The target is the heterocyst frequency control protein PatD from Cyanobacteriota.

Target sequence: MYMISALSNLRSQLQALETLARSANPSGRQLQEQFLLAQQHFQHQILPLGNELASLQPILTEMNRTLRLLAMDVAFLQAARQSSTTQQRQRQLIAKLEQLLGFCDALEQAIANST

Starting nanobody, numbered sequentially along the chain: QVQLVESGGGLVQPGGSLRLSCAASGFTFDDDRDDMAGWFRQAPGQGLEAVAAIAYKSGTLYYADSVKGRFTISRDNSKNTLYLQMNSLRAEDTAVYYCAADEEDYIDPDYVFKYWGQGTLVTVSS

Predicted structure:
Amino acid sequence: MYMISALSNLRSQLQALETLARSANPSGRQLQEQFLLAQQHFQHQILPLGNELASLQPILTEMNRTLRLLAMDVAFLQAARQSSTTQQRQRQLIAKLEQLLGFCDALEQAIANST
Amino acid sequence: QVQLVESGGGLVQPGGSLRLSCAASGFTFDDDRDDMAGWFRQAPGQGLEAVAAIAYKSGTLYYADSVKGRFTISRDNSKNTLYLQMNSLRAEDTAVYYCAADEEDYIDPDYVFKYWGQGTLVTVSS
């Protein structure tokens, strides 16, 4: 199942990113590198699924929006100088990652309902 | 064709203020769209640093710690223009400042915005 395999890969990348974000002193560079992998996979392998199954488009739209906001959290985590700002950005990152994992569950269900 | 044109840079003394403008054409900022826009800067010999950003639909604002409380991002949709009000300027704010923007359905693989201006130089010098 090509769609499910692509979705499983995105889920794994988001989980790796969440693990980094939950660490005591997350490396901004590692977070950026892992985020870019997930973003590239979403853009090239996941987002186009909406052309194959139109029922996925509302979920993909919300995932795209959430990833764009997450990109800002990653960019501004690297611009943080104070531990309180770093912790705030970590919490925001983790919340958006949990939303994205929930959207992965929703995509999986929508694919199952279409087959 | 999308263009972003920055203006308002220049030479200023520490403690001074400048207001940067970013006029957009071929692309319309709209609160009903999930567009994003922001300001980035590059100091001599340094990498690109995120300064401030706004998500238009949610109104969510982002600021670097180094500029919090001194800089304010804003927009005027009737003029299709993004602003950066820079107060209490310091020597370390010296950089080329870039405006950047995205449409709601685009993600740049480098998490850098799709559209970029040419940059405007801000020099803060005693």
């Amino acid at each position: 199942m090509y769609m499910i395999s692509a979705l499983s890969n995105l889920r794994s990348q988001l989980q790796a990113l969440e693990t980094l974000a939950r660490s005591a002193n997350p490396s901004g560079r590692q977070l950026q590198e892992q985020f870019l992998l997930a973003q590239q996979h979403f853009q090239h392998q996941i987002l186009p699924l909406g052309n194959e199954l139109a029922s996925l488009q509302p979920i993909l739209t919300e995932m795209n929006r959430t990833l764009r906001l997450l990109a800002m959290d990653v960019a501004f985590l690297q611009a943080a100088r104070q531990s309180s700002t770093t912790q705030q950005r970590q919490r925001q990152l983790i919340a958006k990652l949990e939303q994205l994992l929930g959207f992965c569950d929703a995509l999986e269900q929508a694919i199952a309902n279409s087959t | 064709q999308v263009q972003l044109v920055e203006s308002g840079g220049g030479l200023v003394q520490p403690g001074g203020s400048l207001r940067l403008s970013c006029a957009a054409s071929g692309f319309t900022f709209d609160d009903d769209r999930d567009d994003m826009a922001g300001w980035f800067r590059q100091a001599p010999g340094q990498g690109l640093e995120a300064v401030a950003a706004i998500a238009y639909k949610s109104g969510t604002l982002y600021y670097a710690d180094s500029v919090k409380g001194r800089f304010t991002i804003s927009r005027d949709n009737s003029k299709n223009t993004l602003y950066l009000q820079m107060n209490s300027l310091r020597a370390e704010d010296t950089a080329v400042y870039y405006c950047a923007a995205d449409e709601e359905d685009y993600i740049d693989p480098d998490y850098v915005f799709k559209y970029w201006g040419q940059g405007t130089l801000v020099t803060v010098s005693s």

All structures and changes in binding described here are computed predictions, and none has been measured.

## Design 1: Glu104Gln and Ile107Ser

Both edits lie in CDR3 of the starting nanobody, the first parent. The backbone of Glu104 hydrogen-bonds to target Asn64 and Arg68, while Ile107 rests against target Gln39, Asn64 and Arg68 and bonds through its backbone to Gln43.

Computed binding is about the same, and the parent is kept. The variant cannot be placed reliably on the target, so its contacts are unknown. The result suggests that neither original side chain is essential in this parent.

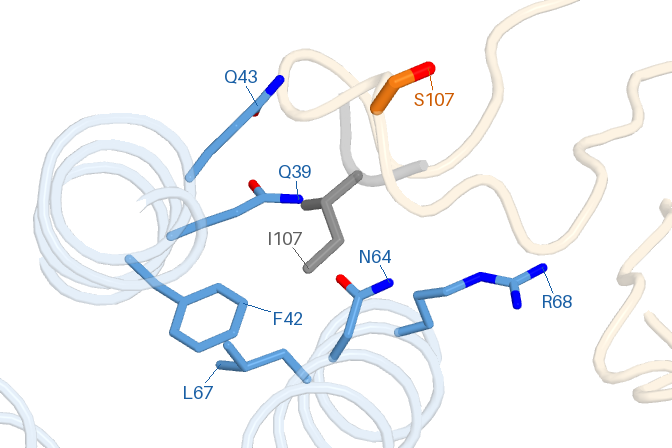
Ile107Ser overlaid on the parent complex, with the old side chain in gray, the new one in orange and target residues, including Gln39, Asn64 and Arg68, in blue. These views use one predicted model apiece and draw its polar contacts as dashes; some don't hold up in repeat predictions, and the text doesn't count them.

## Design 2: Tyr62Ile and Asp102Asn

Tyr62 in CDR2 lies against target Met72 and Phe76, and Asp102 in CDR3 only grazes target Arg68.

The modelled interaction gets weaker, and neither edit is retained. No dependable structure emerges. A branched isoleucine may cover methionine and phenylalanine less well than an aromatic ring does, but the charge lost at position 102 could also contribute.

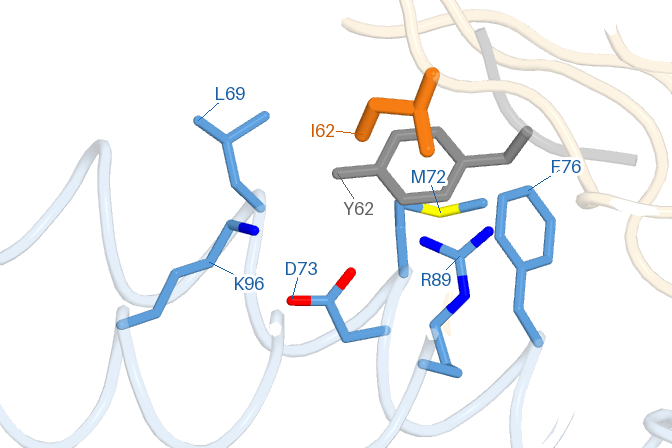
Tyr62Ile among target residues including Met72, Phe76 and Arg89.

## Design 3: Asp35Lys and Ile107Met

The first edit reverses the charge of CDR1 Asp35, which is in marginal contact with target Arg68. The second puts a flexible, unbranched chain where Ile107 meets target Gln39, Asn64 and Arg68.

Predicted binding is essentially unchanged, so the parent stays. Lys35 remains at the fringe of Arg68, and Met107 keeps only the contact with Gln39, losing the backbone bond to target Gln43 as well. The lost contacts may be worth little, unless the edits offset each other.

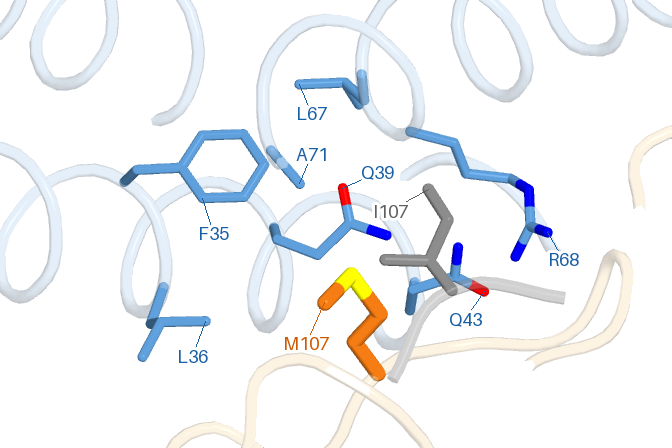
Ile107Met with nearby target residues, including Gln39, Gln43 and Arg68.

## Design 4: Met36Glu and Tyr106Ser

Met36 in CDR1 nestles against target Arg68, Leu69 and Met72. Tyr106 in CDR3 makes only glancing contact with target Gln43, Asn64 and Arg68.

By the model, this variant is less likely to bind, and it is set aside. Its position on the target is uncertain. One plausible cost is placing a carboxylate, which prefers water, against leucine and methionine, although the effects of the two edits cannot be separated here.

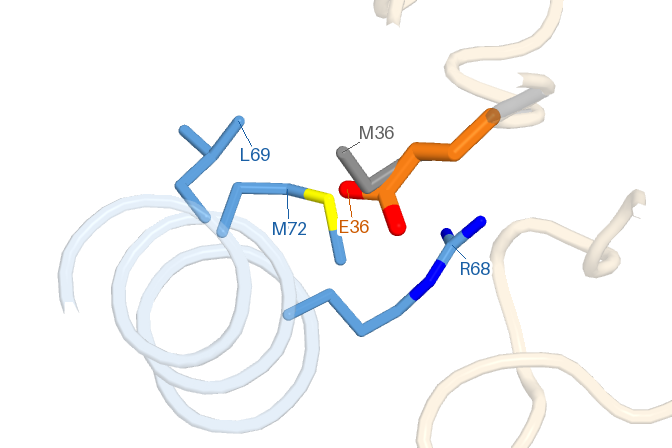
Met36Glu overlaid on the parent complex beside target Arg68, Leu69 and Met72.

## Design 5: Ser58Asp and Phe113Trp

Ser58 in CDR2, which has no consistent contact with the target, becomes acidic. Phe113 in CDR3, which touches target Met72, receives a larger ring system.

The modelled interaction is neither clearly stronger nor weaker, and the parent is unchanged. There is no trustworthy placement from which to read new contacts. Position 58 may be too remote to matter, and tryptophan may serve as a comparable aromatic partner for Met72.

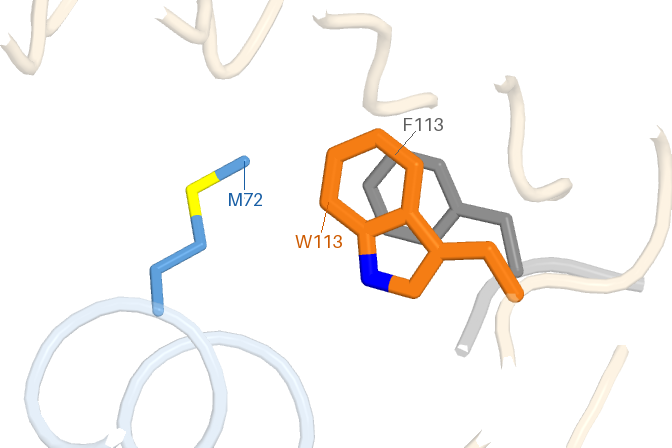
Phe113Trp next to target Met72.

## Design 6: Asp34Ser and Tyr111Ile

Asp34 in CDR1 forms a salt bridge with target Arg65 and a backbone hydrogen bond to Arg68. Tyr111 in CDR3 hydrogen-bonds to target Gln32 and Gln78 and leans on Gln32 and Phe35.

Computed binding holds roughly level, and the edits are not carried forward. The model does not settle on a bound structure. The parent's contacts do not explain this tolerance, since both edits remove apparently useful groups.

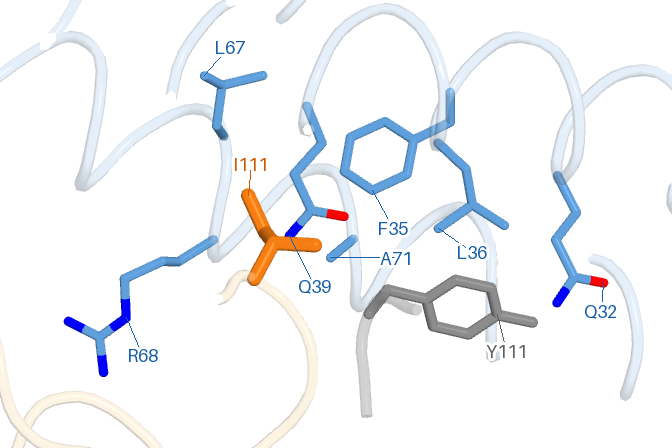
Tyr111Ile overlaid on the parent complex, with target residues including Gln32, Phe35 and Leu36.

## Design 7: Asp34Trp and Tyr62Leu

A bulky tryptophan replaces the aspartate paired with target Arg65, and leucine replaces the tyrosine covering target Met72 and Phe76.

The pair is computed to be unfavorable and is dropped. The new contacts cannot be assigned with confidence. As in design 2, an aliphatic residue at binder position 62 accompanies a loss, which suggests a preference for the ring. Crowding by Trp34 is another possible cause.

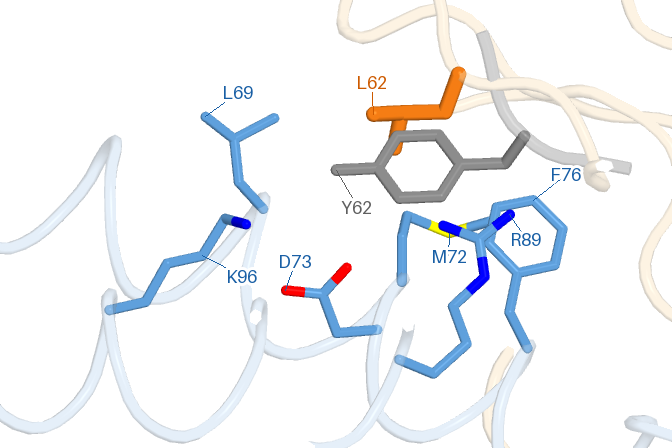
Tyr62Leu and surrounding target residues, including Leu69, Met72 and Phe76.

## Design 8: Tyr106Ser and Pro109Ser

Two CDR3 residues become serine. Tyr106 skims target Gln43, Asn64 and Arg68, and Pro109 sits against target Gln40.

This design is predicted to bind far more tightly and becomes the parent. The backbones of Ser106 and Ser109 hydrogen-bond to target Asn64 and Gln43, respectively. Elsewhere, binder Ala50 gains contact with target Ala75, binder Ala53 with target Met72, and binder Val112 with target Ala71. Binder Lys68 is no longer close to the like charge of target Arg89, and Ile107 gives up its backbone bond to Gln43.

Removing a bulky ring and a rigid proline probably lets the loop, and with it the whole nanobody, seat better against the helices. Neither edit is isolated, and Tyr106Ser did not bring a gain when paired with Met36Glu.

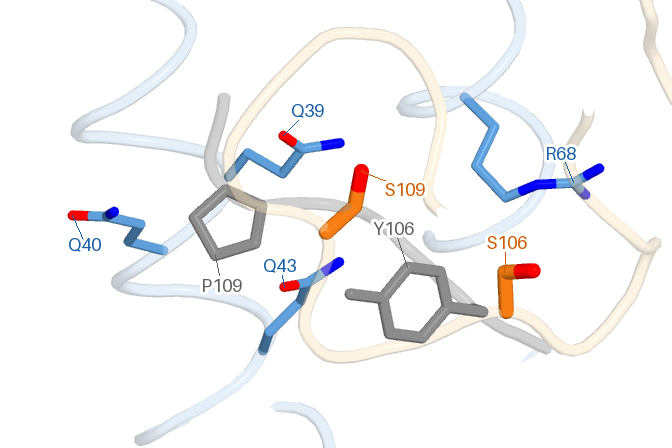
Pro109Ser and Tyr106Ser with target Gln39, Gln40, Gln43 and Arg68.

## Design 9: Asp102Gly and Asp108Ile

These edits remove two negative charges from CDR3. In the new parent, Asp102 forms a salt bridge with target Arg68, and the backbone of Asp108 hydrogen-bonds to target Gln43.

Computed binding goes down sharply, and the parent is retained. The variant has no well-defined binding geometry. Glycine cannot form the salt bridge, which is a likely cost, and its flexibility or the branching of Ile108 could also disturb the loop.

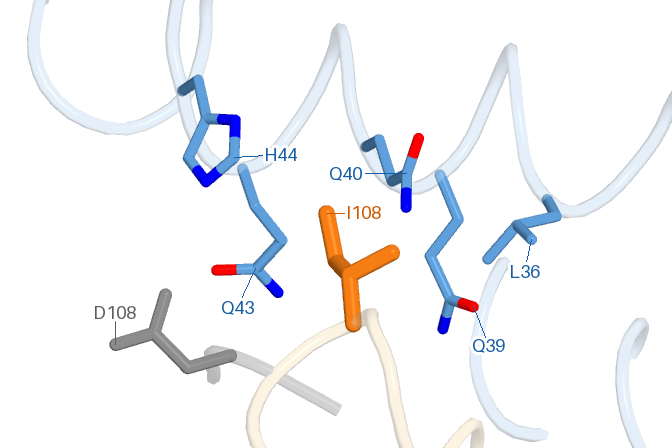
Asp108Ile near target residues including Gln39, Gln40 and Gln43.

## Design 10: Ser106Thr and Asp108Ala

Ser106, whose backbone bonds to target Asn64, gains a methyl group. Asp108, whose backbone bonds to target Gln43, loses its carboxylate.

The modelled interaction gets stronger, and both edits pass into the parent. Thr106 preserves the bond to Asn64. Ala108 now rests against target Gln39 and makes its backbone bond to Asn64 instead of Gln43. A small, neutral residue at position 108 may fit more closely against the helices, although the threonine could share in the gain.

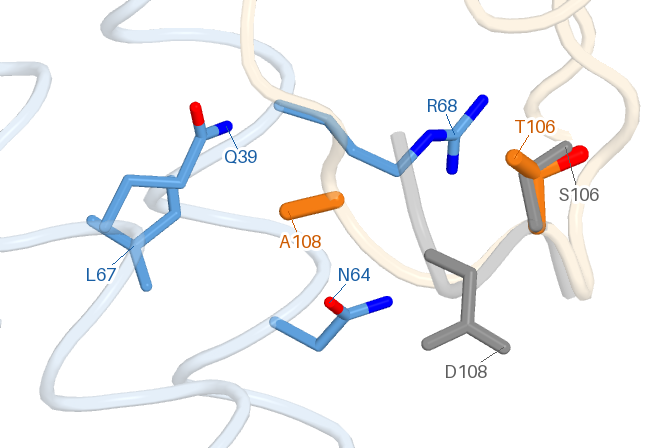
Asp108Ala and Ser106Thr, with the previous binder overlaid on the new complex, near target Gln39, Asn64, Leu67 and Arg68.

## Design 11: Ala53Ile

This single edit enlarges CDR2 Ala53, which touches target Met72 and Phe76.

The variant is much less likely to bind, by the model, and is discarded. No reliable complex is obtained, but the loss belongs to this edit alone. Alanine probably fills the available space already, so isoleucine would hold the surfaces apart despite suiting the patch's hydrophobic character.

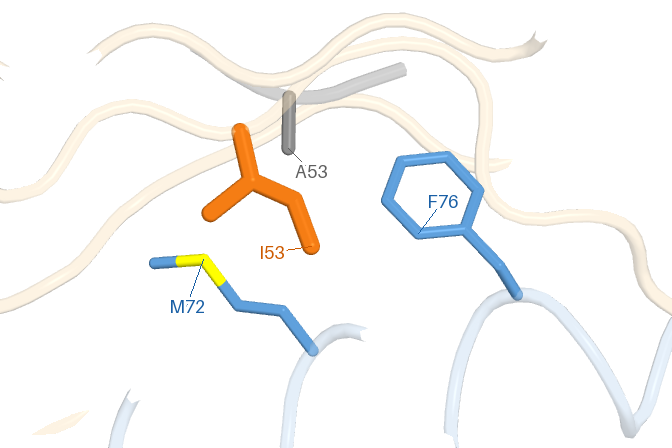
Ala53Ile facing target Met72 and Phe76.

## Design 12: Asp102Leu and Ser109Gly

Leucine replaces the aspartate that pairs with target Arg68. Glycine replaces Ser109, whose backbone hydrogen-bonds to target Gln39 in this parent.

Together the edits are computed to be strongly unfavorable, and neither is kept. Leu102 lies against Arg68 but cannot balance its charge, and Gly109 only brushes target Leu36. Binder Thr106 loses its bond to target Asn64 and Ala108 its contact with Gln39, while binder Val112 picks up target Phe35. The missing salt bridge and a looser loop may both contribute.

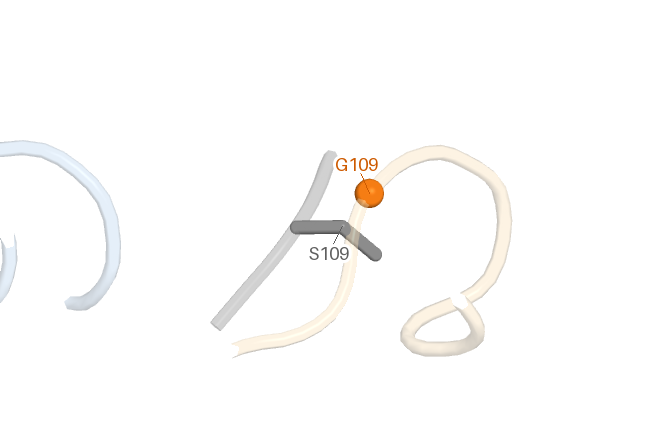
Ser109Gly, with the parent overlaid on the new complex and no target residue near enough to be drawn.

## Design 13: Asp102Ala and Phe113Leu

Two CDR3 side chains are made smaller: Asp102, the charge partner of target Arg68, and Phe113, which lies against target Met72.

The nanobody is predicted to bind more weakly, so the parent stands. The variant docks differently, with Ala102 against target Phe76 and Leu113 lacking a stable contact. Asparagine, glycine, leucine and alanine at position 102 all accompany losses. This points to a need for the carboxylate, though each comes with a second edit.

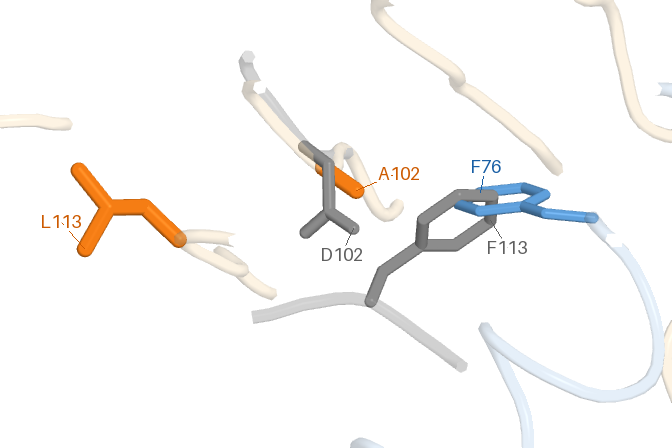
Asp102Ala and Phe113Leu, with the parent overlaid on the new complex and target Phe76 shown.

## Design 14: Asp35Glu

This edit keeps the charge of CDR1 Asp35, at the edge of target Arg68, and lengthens the side chain by a methylene group.

Computed binding goes down, and the aspartate is retained. Glu35 has the same marginal contact with Arg68, so the contacts do not account for the loss.

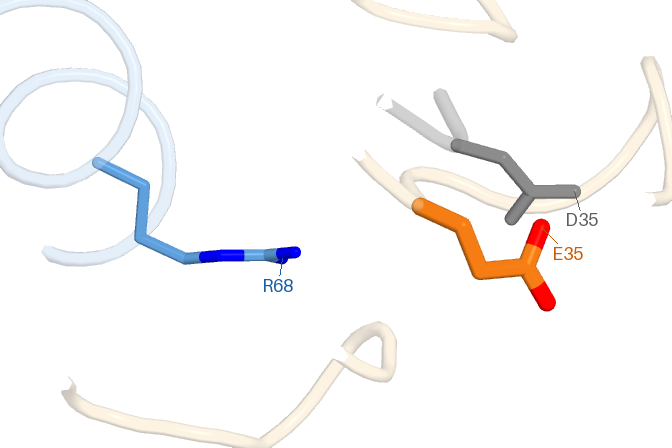
Asp35Glu beside target Arg68.

## Design 15: Ala55Ile

Ala55 in CDR2, which only just reaches target Met72, is replaced by a larger hydrophobic residue.

The variant is predicted to bind more tightly, and the edit is adopted. Ile55 makes contact with target Leu69. Elsewhere, binder Ser109 settles against target Gln43, and binder Val112 leaves target Ala71. Isoleucine probably fills spare room at the rim of the hydrophobic patch, whereas the same substitution at position 53 enlarges a residue that is already in close contact.

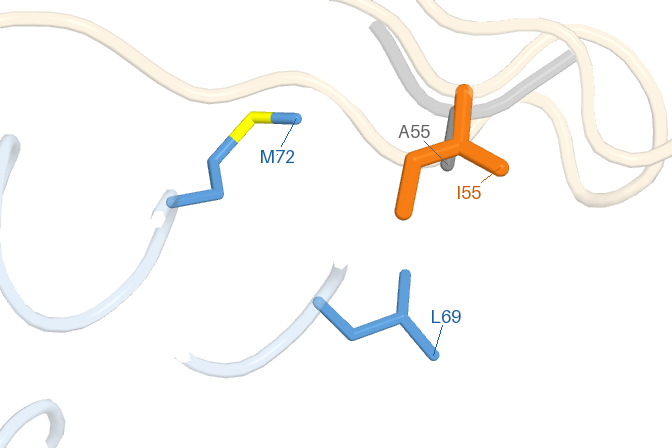
Ala55Ile with target Leu69 and Met72.

## Overall design and target preferences

Design 15 ranks highest, combining Ala55Ile, Tyr106Thr, Asp108Ala and Pro109Ser relative to the start. Its computed binding is far stronger than that of the starting nanobody, and its interface is predicted with moderate confidence.

Final sequence: QVQLVESGGGLVQPGGSLRLSCAASGFTFDDDRDDMAGWFRQAPGQGLEAVAAIIYKSGTLYYADSVKGRFTISRDNSKNTLYLQMNSLRAEDTAVYYCAADEEDTIASDYVFKYWGQGTLVTVSS

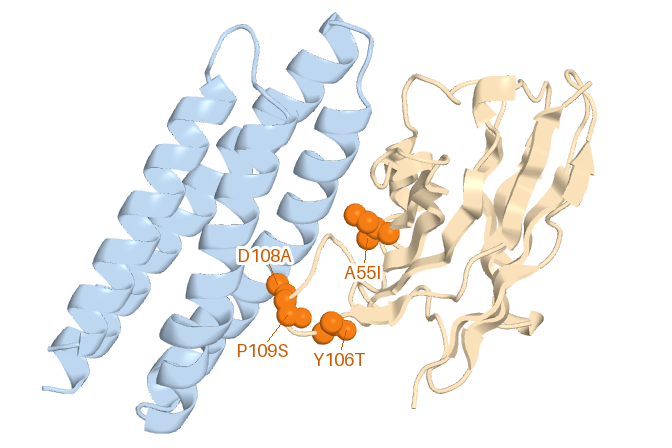
The final complex, with the target in pale blue, the binder in pale orange and the side chains that differ from the start as orange spheres.

The predictions favor close, size-matched coverage of the target's hydrophobic patch at Leu69, Met72, Ala75 and Phe76. On the binder, single edits support a small alanine at position 53 and a larger isoleucine at 55. Paired edits suggest a nonpolar residue at 36 and aromatic rings at 62 and 113. Binder Ala50 and Val112 complete this surface, and framework Asp65 hydrogen-bonds to the target segment from Ala79 to Thr85, but these three positions are untested.

On the target's polar surface, the predictions favor binder Asp102 opposite target Arg68, and a CDR3 backbone able to hydrogen-bond to target Gln39, Asn64 and Arg68. Compact, neutral residues appear to suit that loop, as in Thr106, Ala108 and Ser109. Binder positions 104, 107 and 111 tolerate the changes tried, at least in the starting background.

The predictions argue against added bulk at binder position 53 and glutamate at 35. Less directly, because the edits are paired, they also disfavor removing the acid at 102, placing an acid at 36, using an aliphatic residue at 62, and having proline or glycine at 109.